Researcher: The target is a bacterial cupin type-2 domain-containing protein.

Target sequence: MPATTFTNLAKEVDIPDDGTISKTLYQDDRLKVVLFGFAAGQELSEHTAAVPAVLQFLDGEATVTLGGDEFVSQPNTFVHMPANLPHSIAAKKPTRMLLLLLKTPK

Starting nanobody, numbered sequentially along the chain: QVQLQESGGGLVQAGGSLRLSCTTSGLTRDLHVLSWFRQAPGEEREFVGAIIWVLEATDYADSVKGRFTISRDNAKNTFYLQMNSLKTEDTAVYYCAASTTFRWRYPEKYDYWGQGTQVTVSS

Modeller: All structures and effects on binding here are computed, not measured.

Researcher: Do L55F, E56W, F102G and R103Y together weaken binding?

Modeller: Yes, predicted binding falls sharply. Originally, binder Leu55 and Phe102 rest against the target's Phe36 and Leu44, while binder Glu56 forms salt bridges with target Lys32 and Lys103, and binder Arg103 with target Glu43. The variant has no reliable pose, and no single substitution can be blamed.

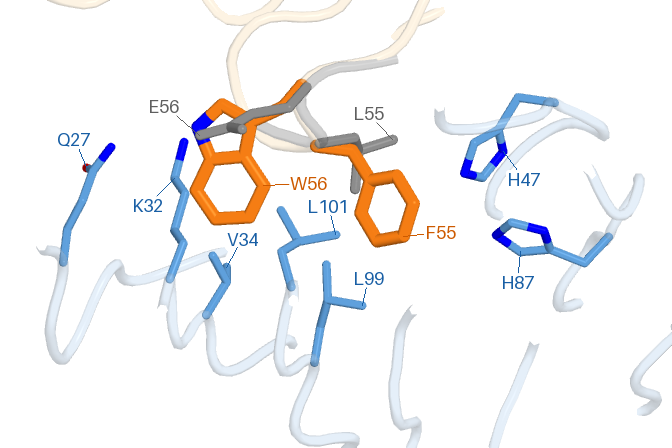
E56W and L55F laid onto the earlier pose near target Lys32 and His47, with old side chains gray, new ones orange and target residues blue. Throughout, dashed lines are the polar contacts of just the one model drawn; a bond that most other predictions lack is treated as absent in the text.

Researcher: Does V54Y, in CDR2, help, hurt or do neither?

Modeller: It hurts predicted binding. Binder Val54 touches target Val34 and hydrogen-bonds through its backbone to target Lys32. With tyrosine the pose becomes uncertain, perhaps because the ring is too bulky.

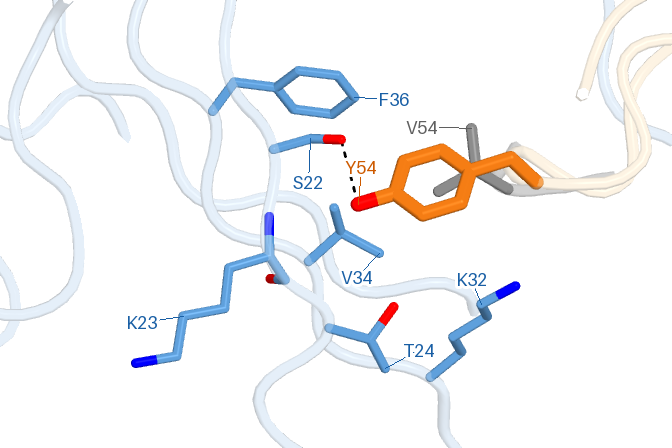
V54Y near target Lys32 and Val34.

Researcher: Is the W53E variant a stronger or weaker binder?

Modeller: Stronger, by prediction, so it becomes the working design. Either residue at this CDR2 position hydrogen-bonds to target Lys32 through its backbone, so the contacts don't explain the gain.

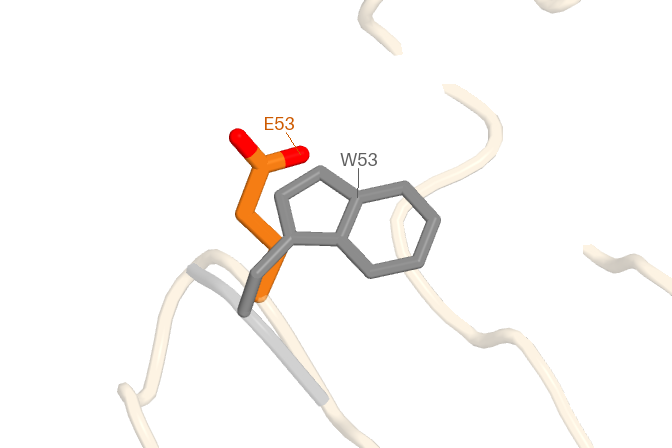
W53E, with no target residue close enough to draw.

Researcher: Is R103D, in CDR3, an improvement?

Modeller: Yes, a predicted improvement, and it is kept. The salt bridge to target Glu43 gives way to like charges side by side, but binder Asp103 gains a hydrogen bond to target Ser45, and binder His32 gains one to the backbone of target Thr20. These may outweigh the repulsion.

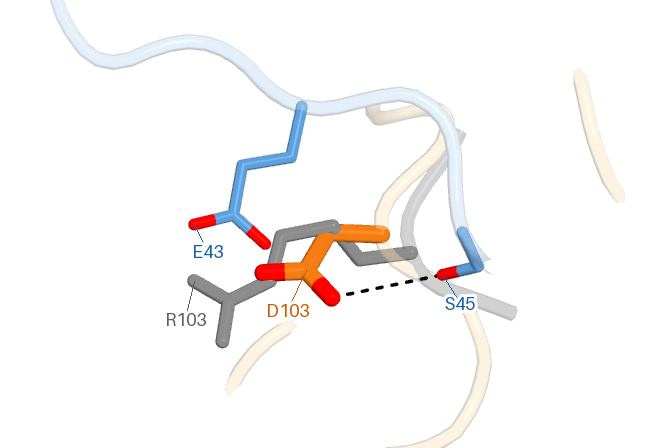
R103D beside target Glu43 and Ser45.

Researcher: What is the verdict on F102E: tighter, looser or the same?

Modeller: Much looser in the model. Glutamate hydrogen-bonds to target Ser22 but gives up the ring's packing against target Phe36 and Leu44, along with the backbone bonds to target Ser45. A charge probably suits this greasy patch poorly.

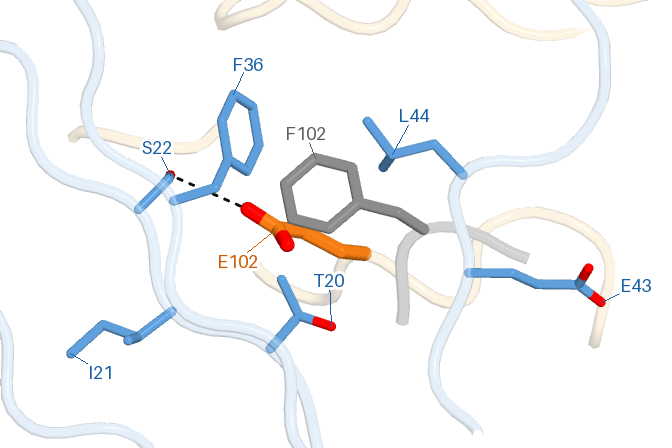
F102E among target Ser22, Phe36 and Leu44.

Researcher: Is W104H likely to reinforce the interaction?

Modeller: No, it is expected to undermine it. Binder Trp104 lies against target Ser45 and His47, with a backbone hydrogen bond to the serine. Histidine retains only the packing on Ser45, and new CDR2 contacts apparently don't compensate.

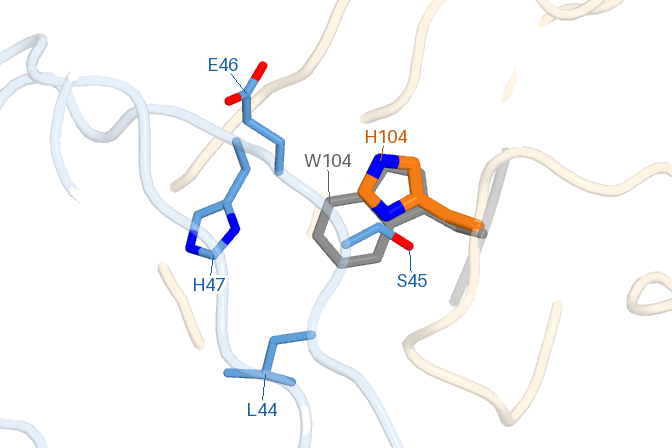
W104H beside target Ser45 and His47.

Researcher: Does L55Q weaken binding?

Modeller: Yes, it is predicted to. Glutamine still reaches target Phe36 and His47 but loses Leu44. Its polar amide is probably a poorer match than leucine for this hydrophobic surface.

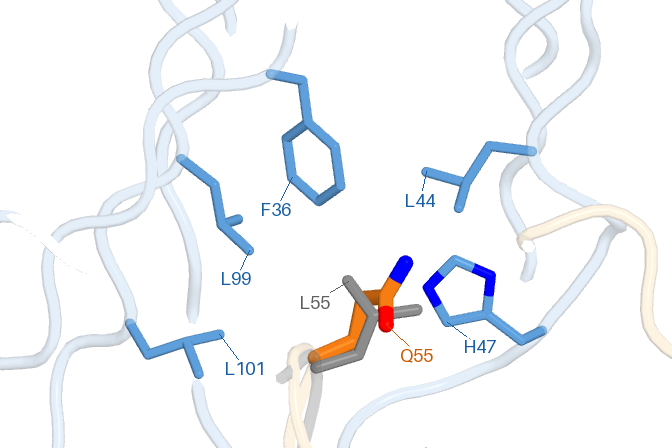
L55Q among target Phe36, Leu44 and His47.

Researcher: How would you rate R105K, in CDR3?

Modeller: It helps predicted binding and joins the working design. Arginine only grazes target Ser45, whereas lysine settles against it and hydrogen-bonds to the backbone of target Glu46. The slimmer side chain may fit this loop better.

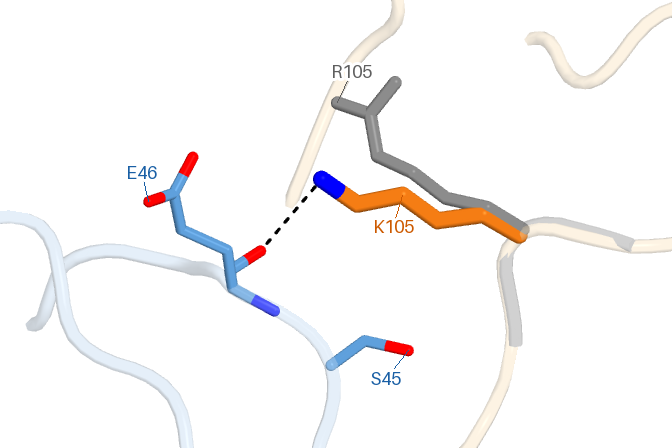
R105K beside target Ser45 and Glu46.

Researcher: Does L55R make a stronger binder than the working design, or a weaker one?

Modeller: A far weaker one, as modelled. Arginine hydrogen-bonds to target His47 and His87 and touches Leu99, but loses leucine's contact with target Phe36. Burying a charge here probably costs more than those bonds return.

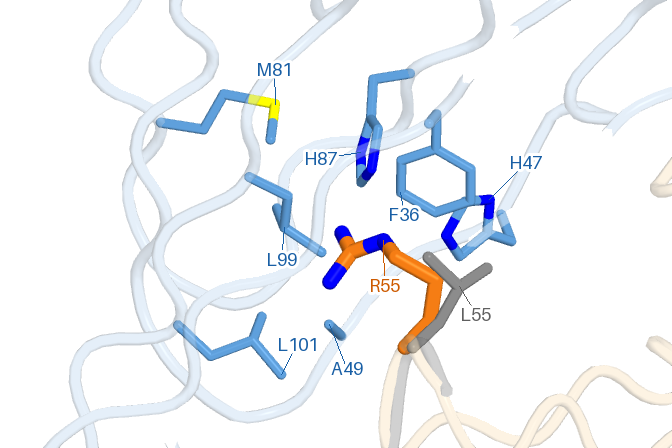
L55R among target Phe36, His47, His87 and Leu99.

Researcher: Do H32L, L55F, D59L and F102I together improve binding?

Modeller: No, they bring a large predicted regression. Binder Phe55 touches more of the target, and Leu59 keeps the contact with target His47. However, binder Leu32 loses the hydrogen bond to target Thr20, while binder Ile102, Trp104 and Lys105 no longer bond to target Ser45 or Glu46. Losing that network may matter most, though no substitution is isolated.

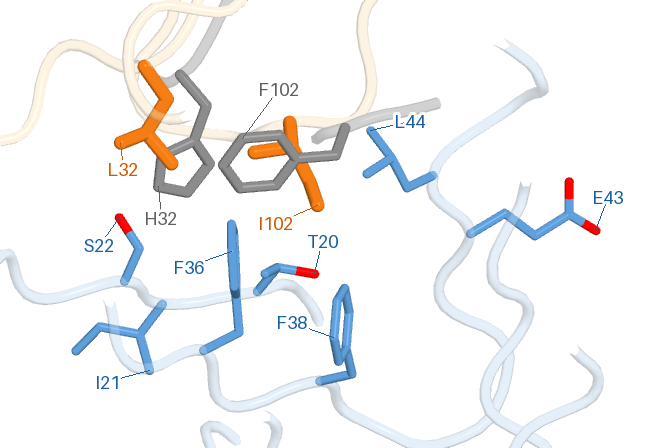
F102I and H32L near target Thr20, Ser22 and Phe36.

Researcher: Tighter, looser or the same with T101S, F102L, W104F and Y106R, all in CDR3?

Modeller: Tighter, by prediction, and all are carried forward. Binder Leu102 keeps the packing on target Phe36 and Leu44, and both it and Phe104 keep their backbone bonds to target Ser45. Leu102 leaves target Thr20 and Ser22, where binder His32 now packs, hydrogen-bonding to the serine. Binder positions 101 and 106 make little or no contact, before or after. The credit belongs to the set.

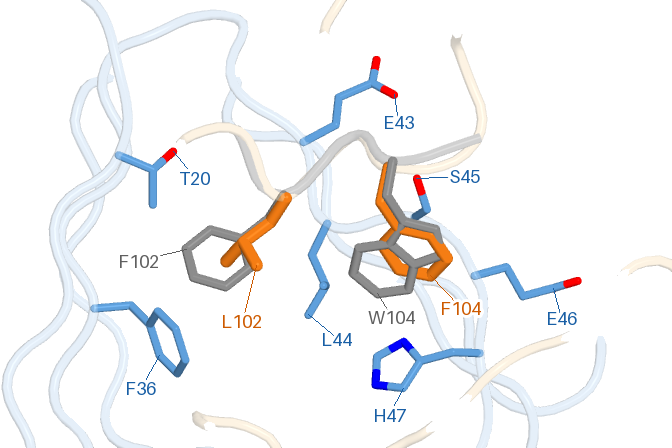
F102L and W104F near target Phe36, Leu44 and Ser45.

Researcher: Is E56D likely to reinforce the interaction?

Modeller: No, predicted binding stays about the same, so the working design keeps glutamate. The shorter aspartate loses the links to target Gln27 and Lys103 but holds the salt bridge to Lys32 and the packing on Leu101, which may be enough.

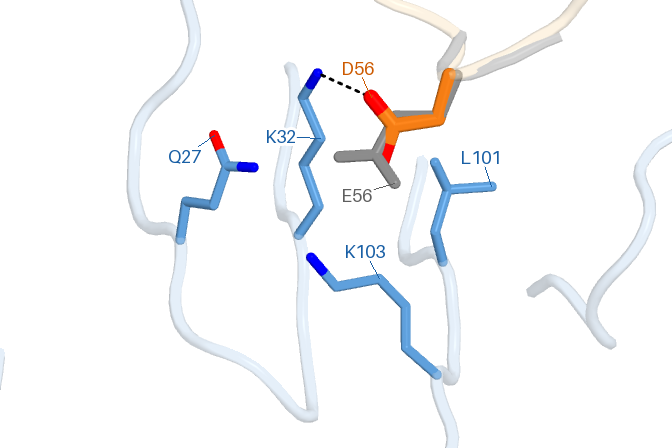
E56D among target Gln27, Lys32 and Lys103.

Researcher: Does D30S, in CDR1, weaken binding?

Modeller: No, binding looks unaffected in the model, and the substitution is not kept. Neither residue makes lasting contact with the target.

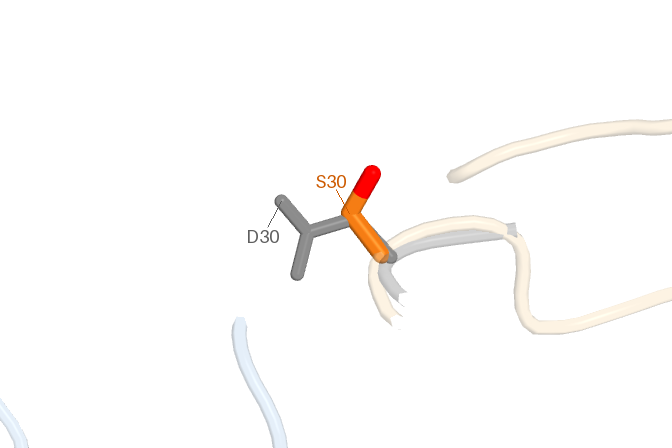
D30S, with no target residue close enough to draw.

Researcher: Is V54I helpful, harmful or neutral?

Modeller: Neutral in the predictions, so valine stays. Both residues touch target Val34 and Phe36 and keep the backbone bond to Lys32. There seems to be room for an extra carbon, but no reward.

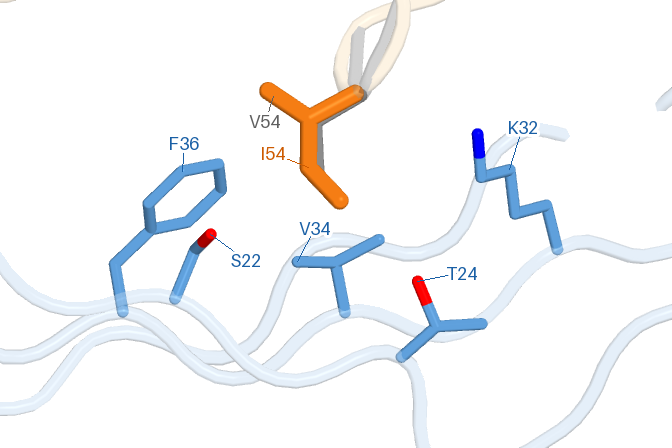
V54I near target Lys32, Val34 and Phe36.

Researcher: Is E56W alone stronger or weaker than the working design?

Modeller: Weaker, as computed. Tryptophan lies against the same target residues but forfeits the salt bridges to Lys32 and Lys103 and the hydrogen bond to Gln27. Since aspartate is tolerated, the negative charge seems to matter.

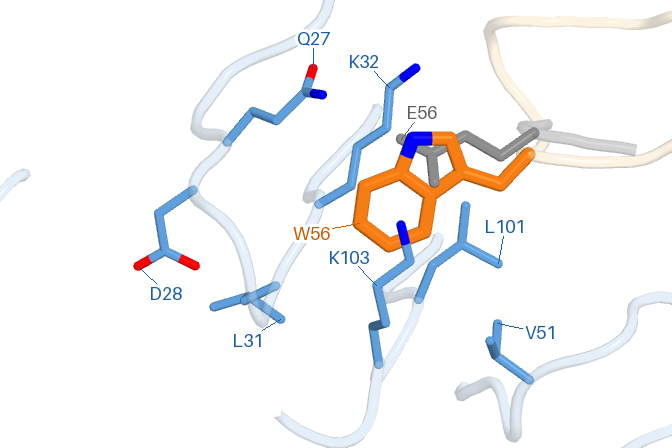
E56W among target Gln27, Lys32 and Lys103.

Researcher: Does L102Y represent an improvement?

Modeller: No, predicted binding is neither better nor worse, and leucine remains. Tyrosine keeps leucine's contacts, reaches target Thr20 and hydrogen-bonds to Ser22, but binder His32 loses its hold on that strand. The exchange may simply cancel out.

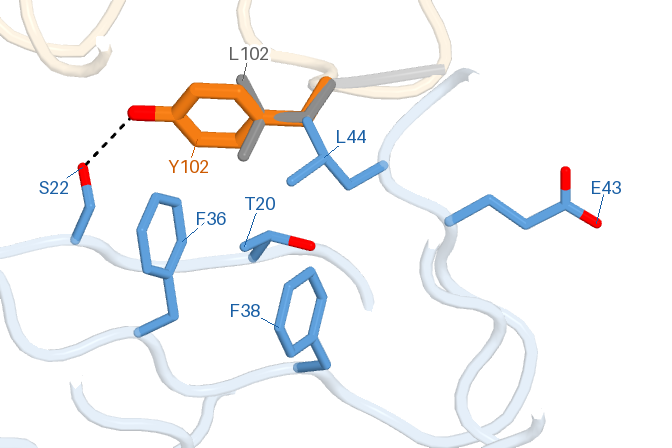
L102Y near target Thr20, Ser22 and Phe36.

Researcher: What is the verdict on F104H?

Modeller: Much looser, by prediction. Histidine keeps phenylalanine's contacts with target Ser45, though binder Lys105 loses its bond to target Glu46. That hardly explains so large a drop, but histidine also trails tryptophan here, suggesting a preference for a more hydrophobic ring.

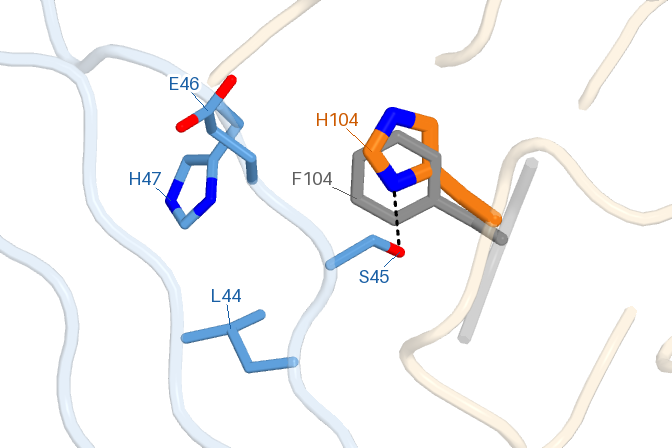
F104H beside target Ser45 and Glu46.

Researcher: Is the interaction likely to be reinforced by L55T?

Modeller: No, the model has it weakened. Threonine touches target Leu101 in place of Phe36, Leu44 and His47, and nearby binder Glu53 and Glu56 lose hydrogen bonds. It is probably too short and polar to fill leucine's place.

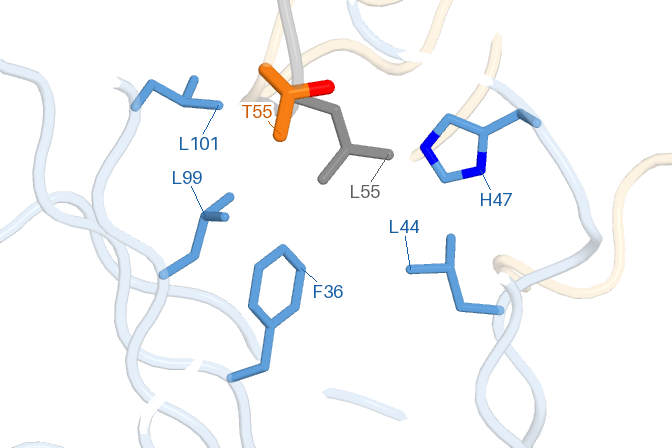
L55T near target Phe36, Leu44 and Leu101.

Researcher: Does L102M weaken binding?

Modeller: Yes, in the prediction it does. Methionine still packs against target Phe36 and Leu44 and adds Thr20, but its backbone bonding to target Ser45 is reduced, and binder Leu55 slips off target Leu44. Hydrophobicity alone seems insufficient here.

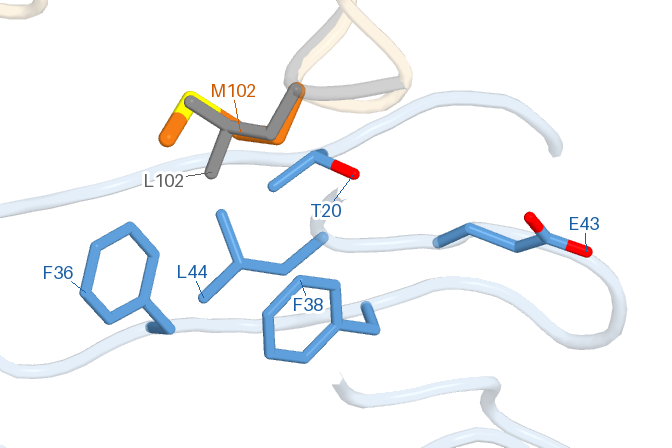
L102M near target Thr20, Phe36 and Leu44.

Researcher: Which design comes out best overall?

Modeller: The one carrying W53E, T101S, F102L, R103D, W104F, R105K and Y106R. It has a confidently modelled interface and is predicted to bind far better than the start.

Final sequence: QVQLQESGGGLVQAGGSLRLSCTTSGLTRDLHVLSWFRQAPGEEREFVGAIIEVLEATDYADSVKGRFTISRDNAKNTFYLQMNSLKTEDTAVYYCAASTSLDFKRPEKYDYWGQGTQVTVSS

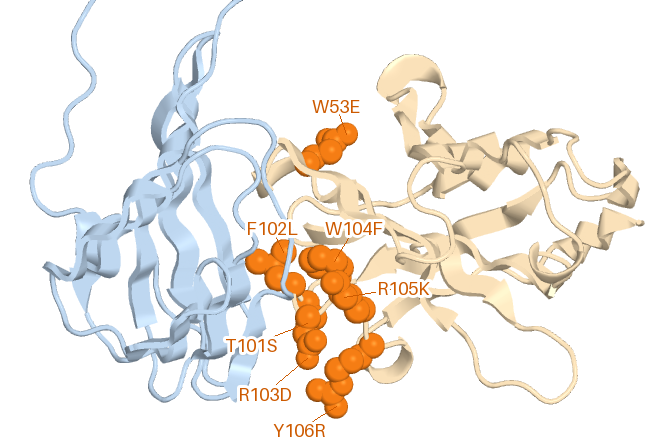
The final complex, with the target pale blue, the binder pale orange and side chains that differ from the start as orange spheres.

Researcher: What does this target want from a binder?

Modeller: The predictions favor hydrophobic side chains against target Phe36 and Leu44: leucine at binder position 55, and leucine, tyrosine or phenylalanine at 102. In CDR2 they also favor valine or isoleucine at 54, an acid at 56 facing target Lys32, and glutamate over tryptophan at 53.

In CDR3 they favor hydrogen bonds along the target's Glu43 to Glu46 stretch, with aspartate at binder position 103, phenylalanine or tryptophan at 104 and lysine at 105. Binder His32 adds contact with target Thr20 to Ser22.

They disfavor polar or charged residues at binder position 55, glutamate or methionine at 102, histidine at 104, and bulky rings at 54 or 56. Extra packing offers little when it comes at the expense of the backbone bonds to target Ser45.